Antibody substitutions at the surface of a DUF302 protein

The target was a DUF302 domain-containing protein, possibly a single domain of it.

Target sequence: MEALDLLKRFDDLIKSIEIIEYNEEERVSKLKIRVLLFDNSILWVREVKIREKLIAYSYYWLRSNGKIIIGWDNAPHHREISTFPHHKHVGKNIEPSHETNLEDVLEFIHSFYFE

Its site was largely helical and mixed aromatic with acidic side chains. The binder was an antibody Fv.

Starting binder: VH: EVQLVESGGGLVQPGGSLRLSCAASGFTVGLYNMNWVRQAPGKGLEWVGEIRSRAHGSTTHYAESVKGRFTISRDDSKNSLYLQMNSLKTEDTAVYYCARIPRRVYILTPKRVLQSPWGQGTTVTVSS VL: DIVMTQTPLSLSVTPGQPASISCKSSQSLLYDDGNSRLNWVLQKPGQSPQRLIYETSNRDSGVPDRFSGSGSGTDFTLKISRVEAEDVGVYYCMQVYSLITFGQGTKLEIK

Structure prediction before any mutation:
């Protein structure tokens, strides 16, 4: 599983990993992972791929109390955003975000903590 | 265990070129800012330059004394850092260290991230 | 560029006696988190440099508690309450606020 190999490269950031859901049928894969970070914040990872192409993603970085720090996703609910369907949730606000992936999110979080 | 090992030092004539290598183990070099520091014989430590993490665009910065002559690069596939030295001068004679030098530390920072490893150094002699 | 000035440049100390090294920066090293970006580095004879203290006053793992760092902003001090023979070497202050610069170094010797 590509996501697990990637997460292992960030072991300095990660306290534990829990696979909540992994389904693979012919050409479709669905993945949900809960990642506990070193400071007890949580990264929720959701990916849907068709023929190895990432079509839906959700990466939500939460405080230990469950409040959103930043959530990146491409759910088609915010047509007003210039980067539609890609966007990010910063606290309670919705902002533009170019298409992203799990590696970019992990590098962002890592650089936020470890400069 | 986090570790850095330099290599590639040697004797070179003024105006020559030399490339130093730094192999990292126990951590992913592209996730951190990395530094070169040198020490001329009988002198103190002098910062040479840095390459920033991938998340910071892998941008480079140099001390004025080496700007335009030295280039820092990183090969993520080899987990290695490089210092290309061109137009060498006798005043570039030094032991060259690579180092991970954390600038910010959080209270819960894992021990491995908190560490500030330096290599053993590699000697560059610029002489006629 | 931030200039770091150390005093004294050389110390000769009788074993068991205290030692004190001053470091001054040309600019404030204080960040908005209340911490000053000042480290202390020791280079023992024949060895690579090793960090002793980070963020002004935090001792690295394995550093004896006879070493203490203090200060803020532009003025910093490293103190050794009782110097031992193993403490010989050159001590550098190092700012990590904007790029990196070192003080000139303070050579500690046993009298």
């Amino acid at each position: 599983m590509e996501a697990l190999d990637l997460l292992k490269r960030f072991d300095d950031l990660i306290k534990s990993i829990e696979i909540i859901e992994y389904n693979e049928e012919e050409r479709v894969s669905k993945l949900k992972i809960r990642v506990l970070l070193f400071d007890n914040s949580i990264l929720w990872v959701r990916e849907v791929k068709i023929r190895e192409k990432l079509i839906a993603y959700s990466y939500y970085w939460l405080r230990s109390n469950g409040k959103i720090i930043i959530g990146w996703d491409n759910a088609p609910h915010h047509r007003e955003i210039s980067t539609f369907p890609h966007h990010k949730h910063v606290g309670k606000n919705i902002e533009p975000s170019h298409e992203t992936n799990l590696e970019d999110v992990l590098e962002f979080i890592h650089s936020f903590y470890f400069e | 265990e986090v570790q850095l090992v330099e290599s590639g030092g040697g004797l070179v004539q003024p105006g020559g070129s030399l490339r130093l290598s730094c192999a990292a183990s126990g951590f992913t070099v592209g996730l951190y800012n990395m530094n070169w520091v040198r020490q001329a014989p009988g002198k103190g430590l002098e910062w040479v330059g840095e390459i920033r993490s991938r998340a910071h665009g892998s941008t480079t910065h140099y001390a004025e004394s080496v700007k335009g002559r030295f280039t820092i690069s990183r090969d993520d596939s080899k987990n290695s850092l490089y210092l290309q030295m061109n137009s060498l001068k006798t005043e570039d004679t030094a032991v060259y260290y690579c180092a991970r030098i954390p600038r910010r530390v959080y209270i819960l920072t894992p021990k491995r991230v908190l560490q500030s490893p330096w290599g053993q150094g590699t000697t560059v002699t610029v002489s006629s | 560029d931030i200039v770091m000035t150390q005093t004294p440049l050389s110390l000769s100390v009788t074993p068991g006696q205290p030692a004190s090294i001053s470091c001054k920066s040309s600019q404030s090293l204080l960040y908005d988190d209340g911490n000053s970006r000042l480290n202390w580095v020791l280079q023992k004879p024949g060895q690579s440099p090793q960090r002793l203290i980070y963020e002004t006053s935090n001792r690295d793992s394995g550093v004896p508690d006879r070493f203490s760092g203090s200060g803020s902003g532009t003025d910093f001090t490293l103190k050794i309450s009782r110097v031992e023979a193993e403490d010989v070497g050159v001590y550098y202050c190092m700012q990590v606020y904007s790029l990196i610069t070192f003080g000139q170094g303070t050579k500690l010797e046993i009298k």

The prefixes H: and L: mark the binder's heavy and light chains, and unprefixed residues belong to the target. Numbering is sequential along each chain. The site included the rings of F10, F38, H110, Y113 and F114, the hydroxyl of S111, and the acids D12, E107 and E115. All structures and binding effects were computed, and experiments would be needed to confirm them.

1. Given H:L31->K, H:R52->L and H:Y106->G, predicted binding dropped far below that of the start. H:L31 had rested against F10 and H110, H:R52 had formed a salt bridge with E115, and H:Y106 had met Y113. The variant could not be placed reliably, but losing a charge pair and two hydrophobic contacts plausibly explained the fall.

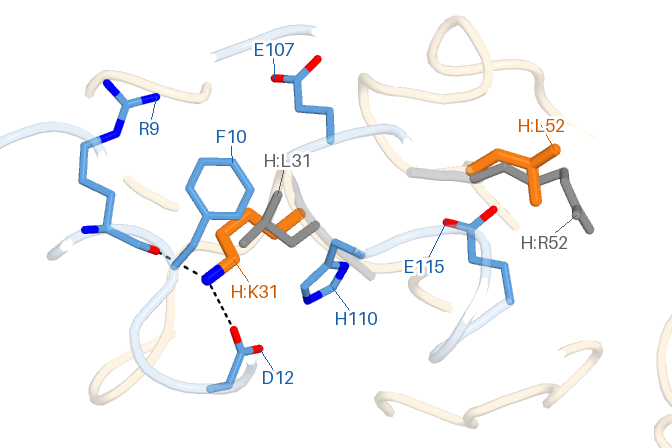
H:L31->K and H:R52->L near F10, H110 and E115, with old side chains gray, new ones orange and target residues blue. Each close-up shows one of several predicted models, with close polar atoms joined by dashes; the discussion ignores those that don't recur across predictions.

2. When H:R103->Y with H:R112->K was assessed, it was predicted to bind less strongly than the start. H:R103 had made a backbone-to-backbone hydrogen bond with E115, while H:R112 had paired with D11 and D12. Lysine keeps the charge but may span two acids less well than arginine's broad guanidinium group, although the new geometry was too uncertain to tell.

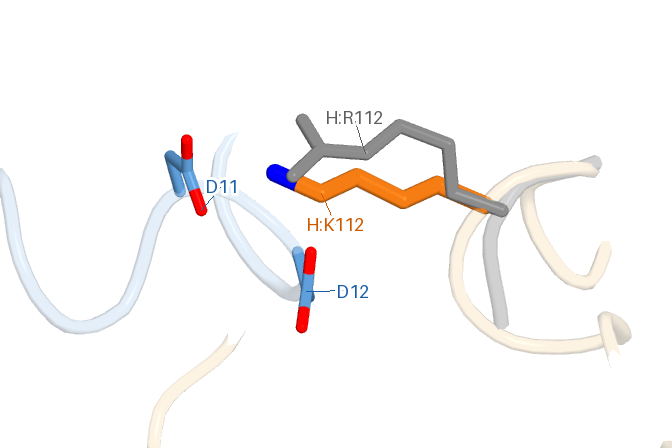
H:R112->K beside D11 and D12.

3. For H:L31->I with H:Y32->P, the computed binding outlook was strongly negative. Both original CDR-H1 residues had touched H110, with hydrogen bonds from the H:L31 backbone to H110 and from H:Y32 to D12. No dependable structure emerged; a beta-branched residue followed by proline may have distorted the loop.

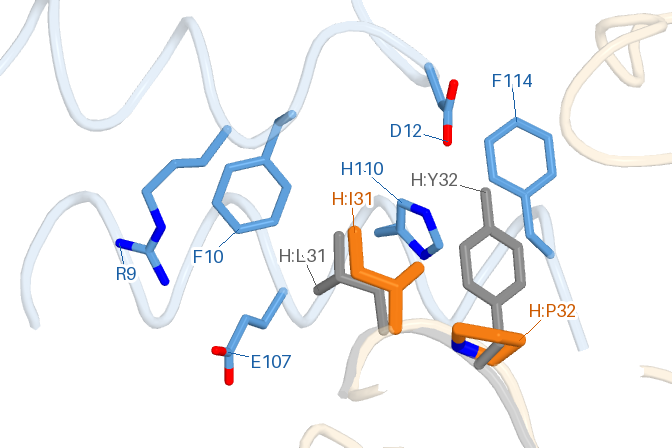
H:L31->I and H:Y32->P, laid onto the earlier design's pose, near F10, D12 and H110.

4. H:H56->Y and H:V113->R on the binder sent predicted binding far down, so the start remained the best design so far. H:H56 had lain against E115, and H:V113 against D12 and F114. Arginine may have been too large for the valine's place, but the variant's position was unresolved.

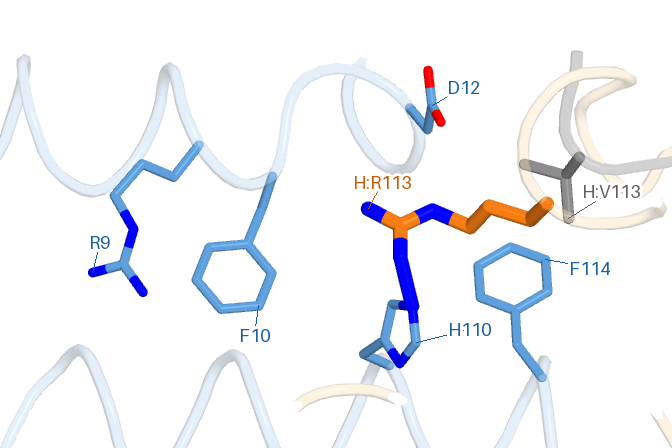
H:V113->R among F10, D12, H110 and F114.

5. The H:F27->I, H:L108->W variant, set against the start, was a roughly equivalent binder in the predictions and was not kept. Neither residue at H:27 held a lasting contact. Leucine at H:108 had touched only F38, whereas tryptophan also reached D39, Y113 and F114. However, H:R104 lost its backbone hydrogen bond to E115, perhaps offsetting the wider contact.

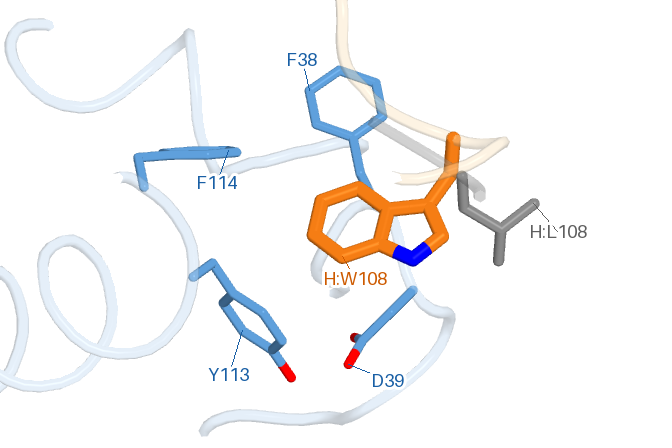
H:L108->W with F38, D39, Y113 and F114.

6. With H:H56->K and H:L108->G, predicted binding rose greatly, and this became the best design so far. Lysine turned simple contact with E115 into a salt bridge, while glycine only grazed F38. Hydrogen bonds appeared from H:Y32 to H110 and from H:S53 to S111, though H:R112 let go of D11. A full positive charge probably suited E115 better than a mostly neutral histidine, and glycine may have let CDR-H3 settle, but their contributions were not separated.

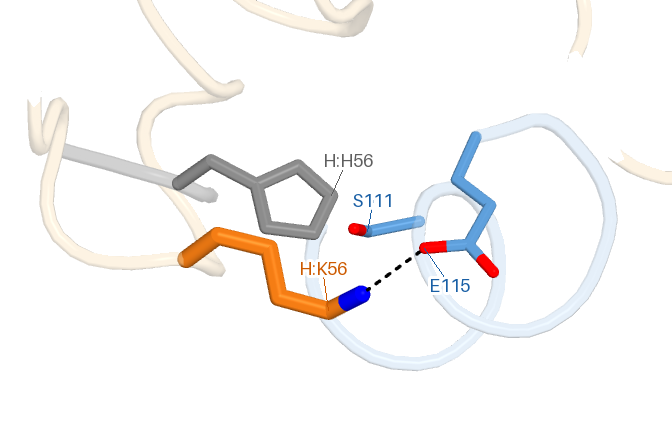
H:H56->K beside S111 and E115.

7. Assessed together, H:A55->Y, H:K56->Y and H:P102->H were predicted to bind far less strongly than design 6. Tyrosine at H:55 added F108 and S111 to alanine's contact with E107, and H:102 stayed at the fringe of the interface. Tyrosine at H:56 lay against S111 and E115 without a salt bridge, and H:L31 lost contact with E107. Extra aromatic surface apparently did not repay these losses.

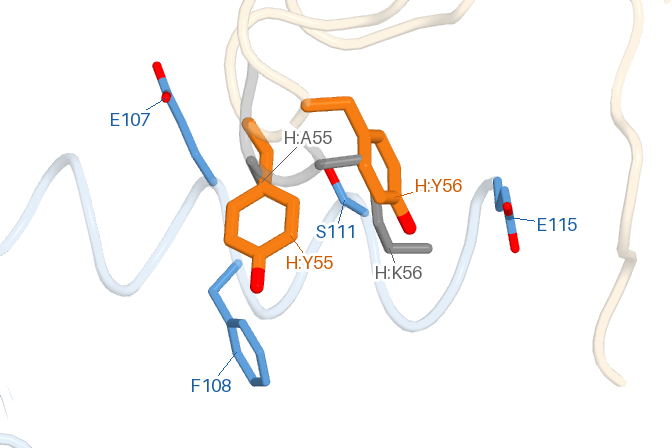
H:A55->Y and H:K56->Y with E107, F108, S111 and E115.

8. The predicted outlook for H:Y106->F, H:R112->E and H:V113->A was negative relative to design 6. The ring at H:106 kept Y113 and traded F38 for F112. Glutamate at H:112 gave up the salt bridge to D12, as expected of like charges, and alanine at H:113 kept F114 but no longer reached D12. H:Y32 gained F114 but lost its hydrogen bond to H110. The retreat from D12 was a likely cost.

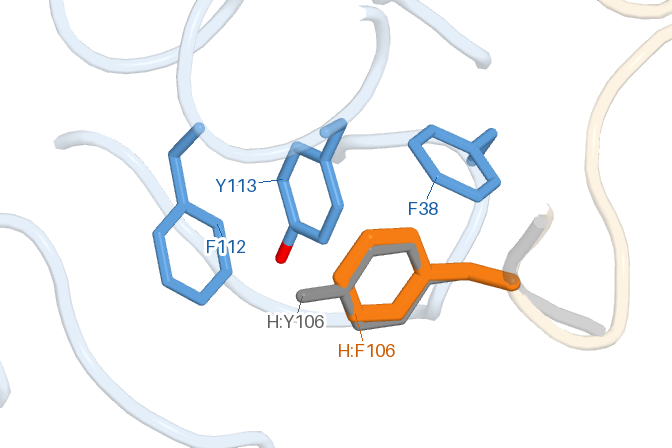
H:Y106->F with F38, F112 and Y113.

9. H:P102->H and H:R112->W on the binder left computed binding far below design 6. H:102 only brushed E115, before and after. Tryptophan at H:112 skimmed D11 and D12 with no charge to offer them, which probably hurt. H:Y32 gained a hydrogen bond to D12, but H:S53 lost its bond to S111 and H:P110 its contact with F114.

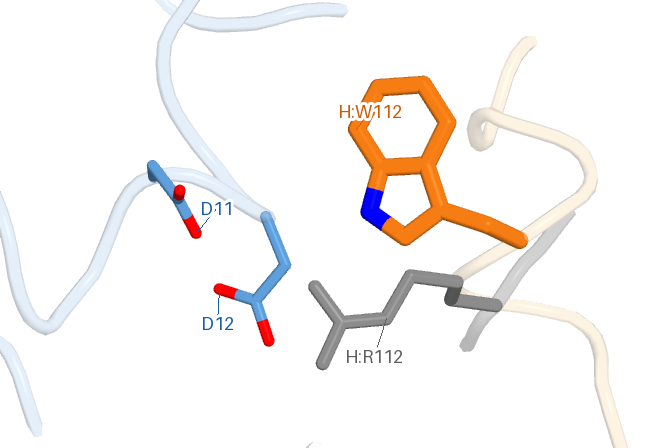
H:R112->W beside D11 and D12.

10. The H:K56->Y, H:T109->N variant, set against design 6, was predicted to be a much weaker binder. It removed the charge that had paired with E115 and put a more polar amide where threonine had met F114. Either could have mattered, and the complex was too uncertain to distinguish them.

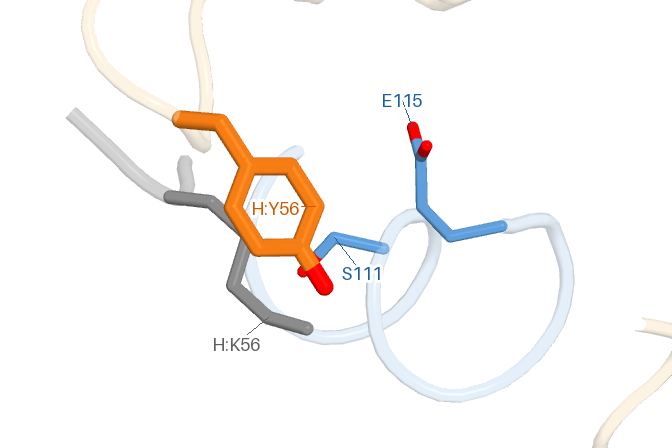
H:K56->Y beside S111 and E115.

11. Given H:G108->A and H:R112->H, modelled binding dropped steeply from design 6. Alanine, like glycine, scarcely reached F38. Histidine touched and hydrogen-bonded D12, but the salt bridge was gone. H:Y32 also bonded to D12, while H:S53 lost its bond to S111. Neutral hydrogen bonds seemed a poor replacement for arginine's charge pair.

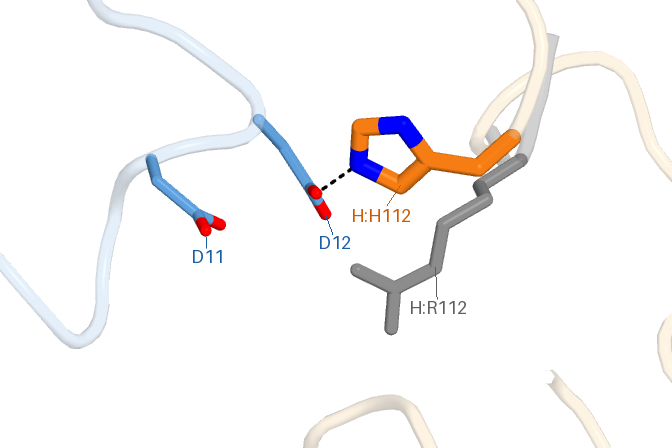
H:R112->H beside D11 and D12.

12. On assessment, H:R54->N with H:T109->V was expected to bind far less strongly than design 6. Valine kept F114 and added F38. Arginine at H:54, although near the like-charged R9, had formed a salt bridge with E107, which the shorter, neutral asparagine hardly reached. The links from H:L31 to E107 and H:S53 to S111 also went, as did the H:K56 salt bridge, suggesting that H:R54 had helped seat its neighbours.

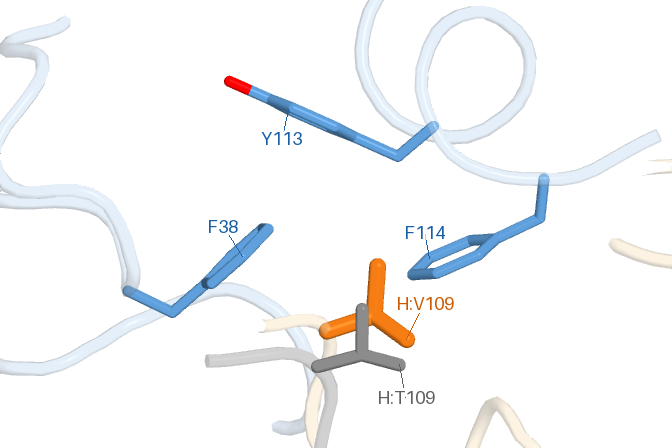
H:T109->V with F38, Y113 and F114.

13. For H:S53->E with L:Y31->G, the computed outlook was positive, and it replaced design 6 as the best design so far. Glutamate kept serine's hydrogen bond to S111 and also pressed against that residue, while H:K56 gained a bond to it. Yet the new acid lay near the like-charged E115, and L:31 had no lasting target contact in either form. The contacts did not fully explain the gain.

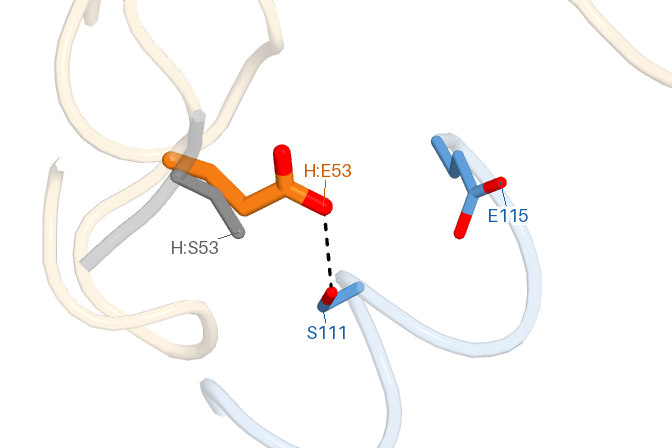
H:S53->E beside S111 and E115.

14. H:N33->A, H:E53->S and H:Y106->F on the binder moved predicted binding up from design 13, and all three were carried forward. Alanine settled against E115, where asparagine had made no lasting contact. The restored serine hydrogen-bonded S111 and E115, engaging the latter through its backbone too. Phenylalanine kept the tyrosine's contacts with F38, F112 and Y113, and H:Y32 gained F114. Relieving repulsion and adding hydrogen bonds at E115 plausibly outweighed the loss of the H:K56 salt bridge and its bond to S111.

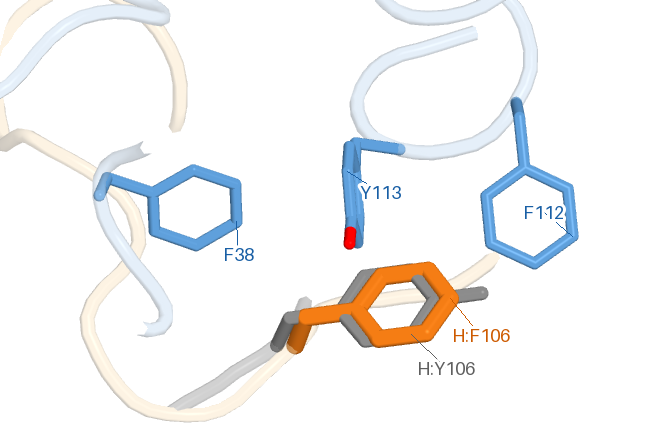
H:Y106->F among F38, F112 and Y113.

15. The H:Y32->G, H:S53->R, H:K56->T variant, set against design 14, was a far weaker predicted binder. Glycine removed the ring lying on H110 and F114, and arginine replaced the small serine bonded to S111 and E115, residues that H:K56 had only skimmed. Lost packing and crowding were possible causes, though no trustworthy structure showed them.

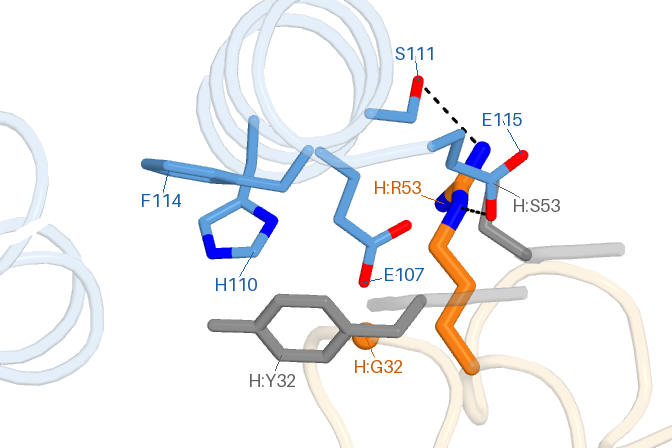
H:S53->R and H:Y32->G near H110, S111, F114 and E115.

Design 14 was the best overall, with a confidently modelled interface and much stronger predicted binding than the start. It carried H:N33->A, H:H56->K, H:Y106->F, H:L108->G and L:Y31->G.

Final binder: VH: EVQLVESGGGLVQPGGSLRLSCAASGFTVGLYAMNWVRQAPGKGLEWVGEIRSRAKGSTTHYAESVKGRFTISRDDSKNSLYLQMNSLKTEDTAVYYCARIPRRVFIGTPKRVLQSPWGQGTTVTVSS VL: DIVMTQTPLSLSVTPGQPASISCKSSQSLLGDDGNSRLNWVLQKPGQSPQRLIYETSNRDSGVPDRFSGSGSGTDFTLKISRVEAEDVGVYYCMQVYSLITFGQGTKLEIK

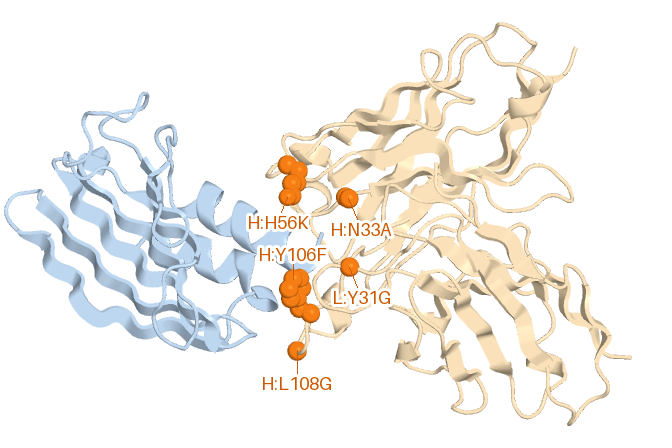
The whole final complex, with the target pale blue, the binder pale orange and side chains that differ from the start as orange spheres.

Because substitutions always came in groups, preferences at single positions remained inferences. The predictions favored a heavy-chain interface with an arginine for each main acid: H:R112 for D12, H:R54 for E107 and H:R52 for E115. Around E115 they also favored small residues, H:A33 and the hydrogen-bonding H:S53, with lysine at H:56, although its salt bridge proved dispensable.

For the target's rings, the predictions favored nonpolar surfaces: H:L31 on F10 and H110, H:Y32 on H110 and F114, H:F106 on F38, F112 and Y113, and the compact H:T109, H:P110 and H:V113 around F114. The changes to avoid were those found in the weaker predicted binders, chiefly replacing the three arginines, removing the H:Y32 ring, putting tyrosine at H:56, or adding bulk and charge at H:113.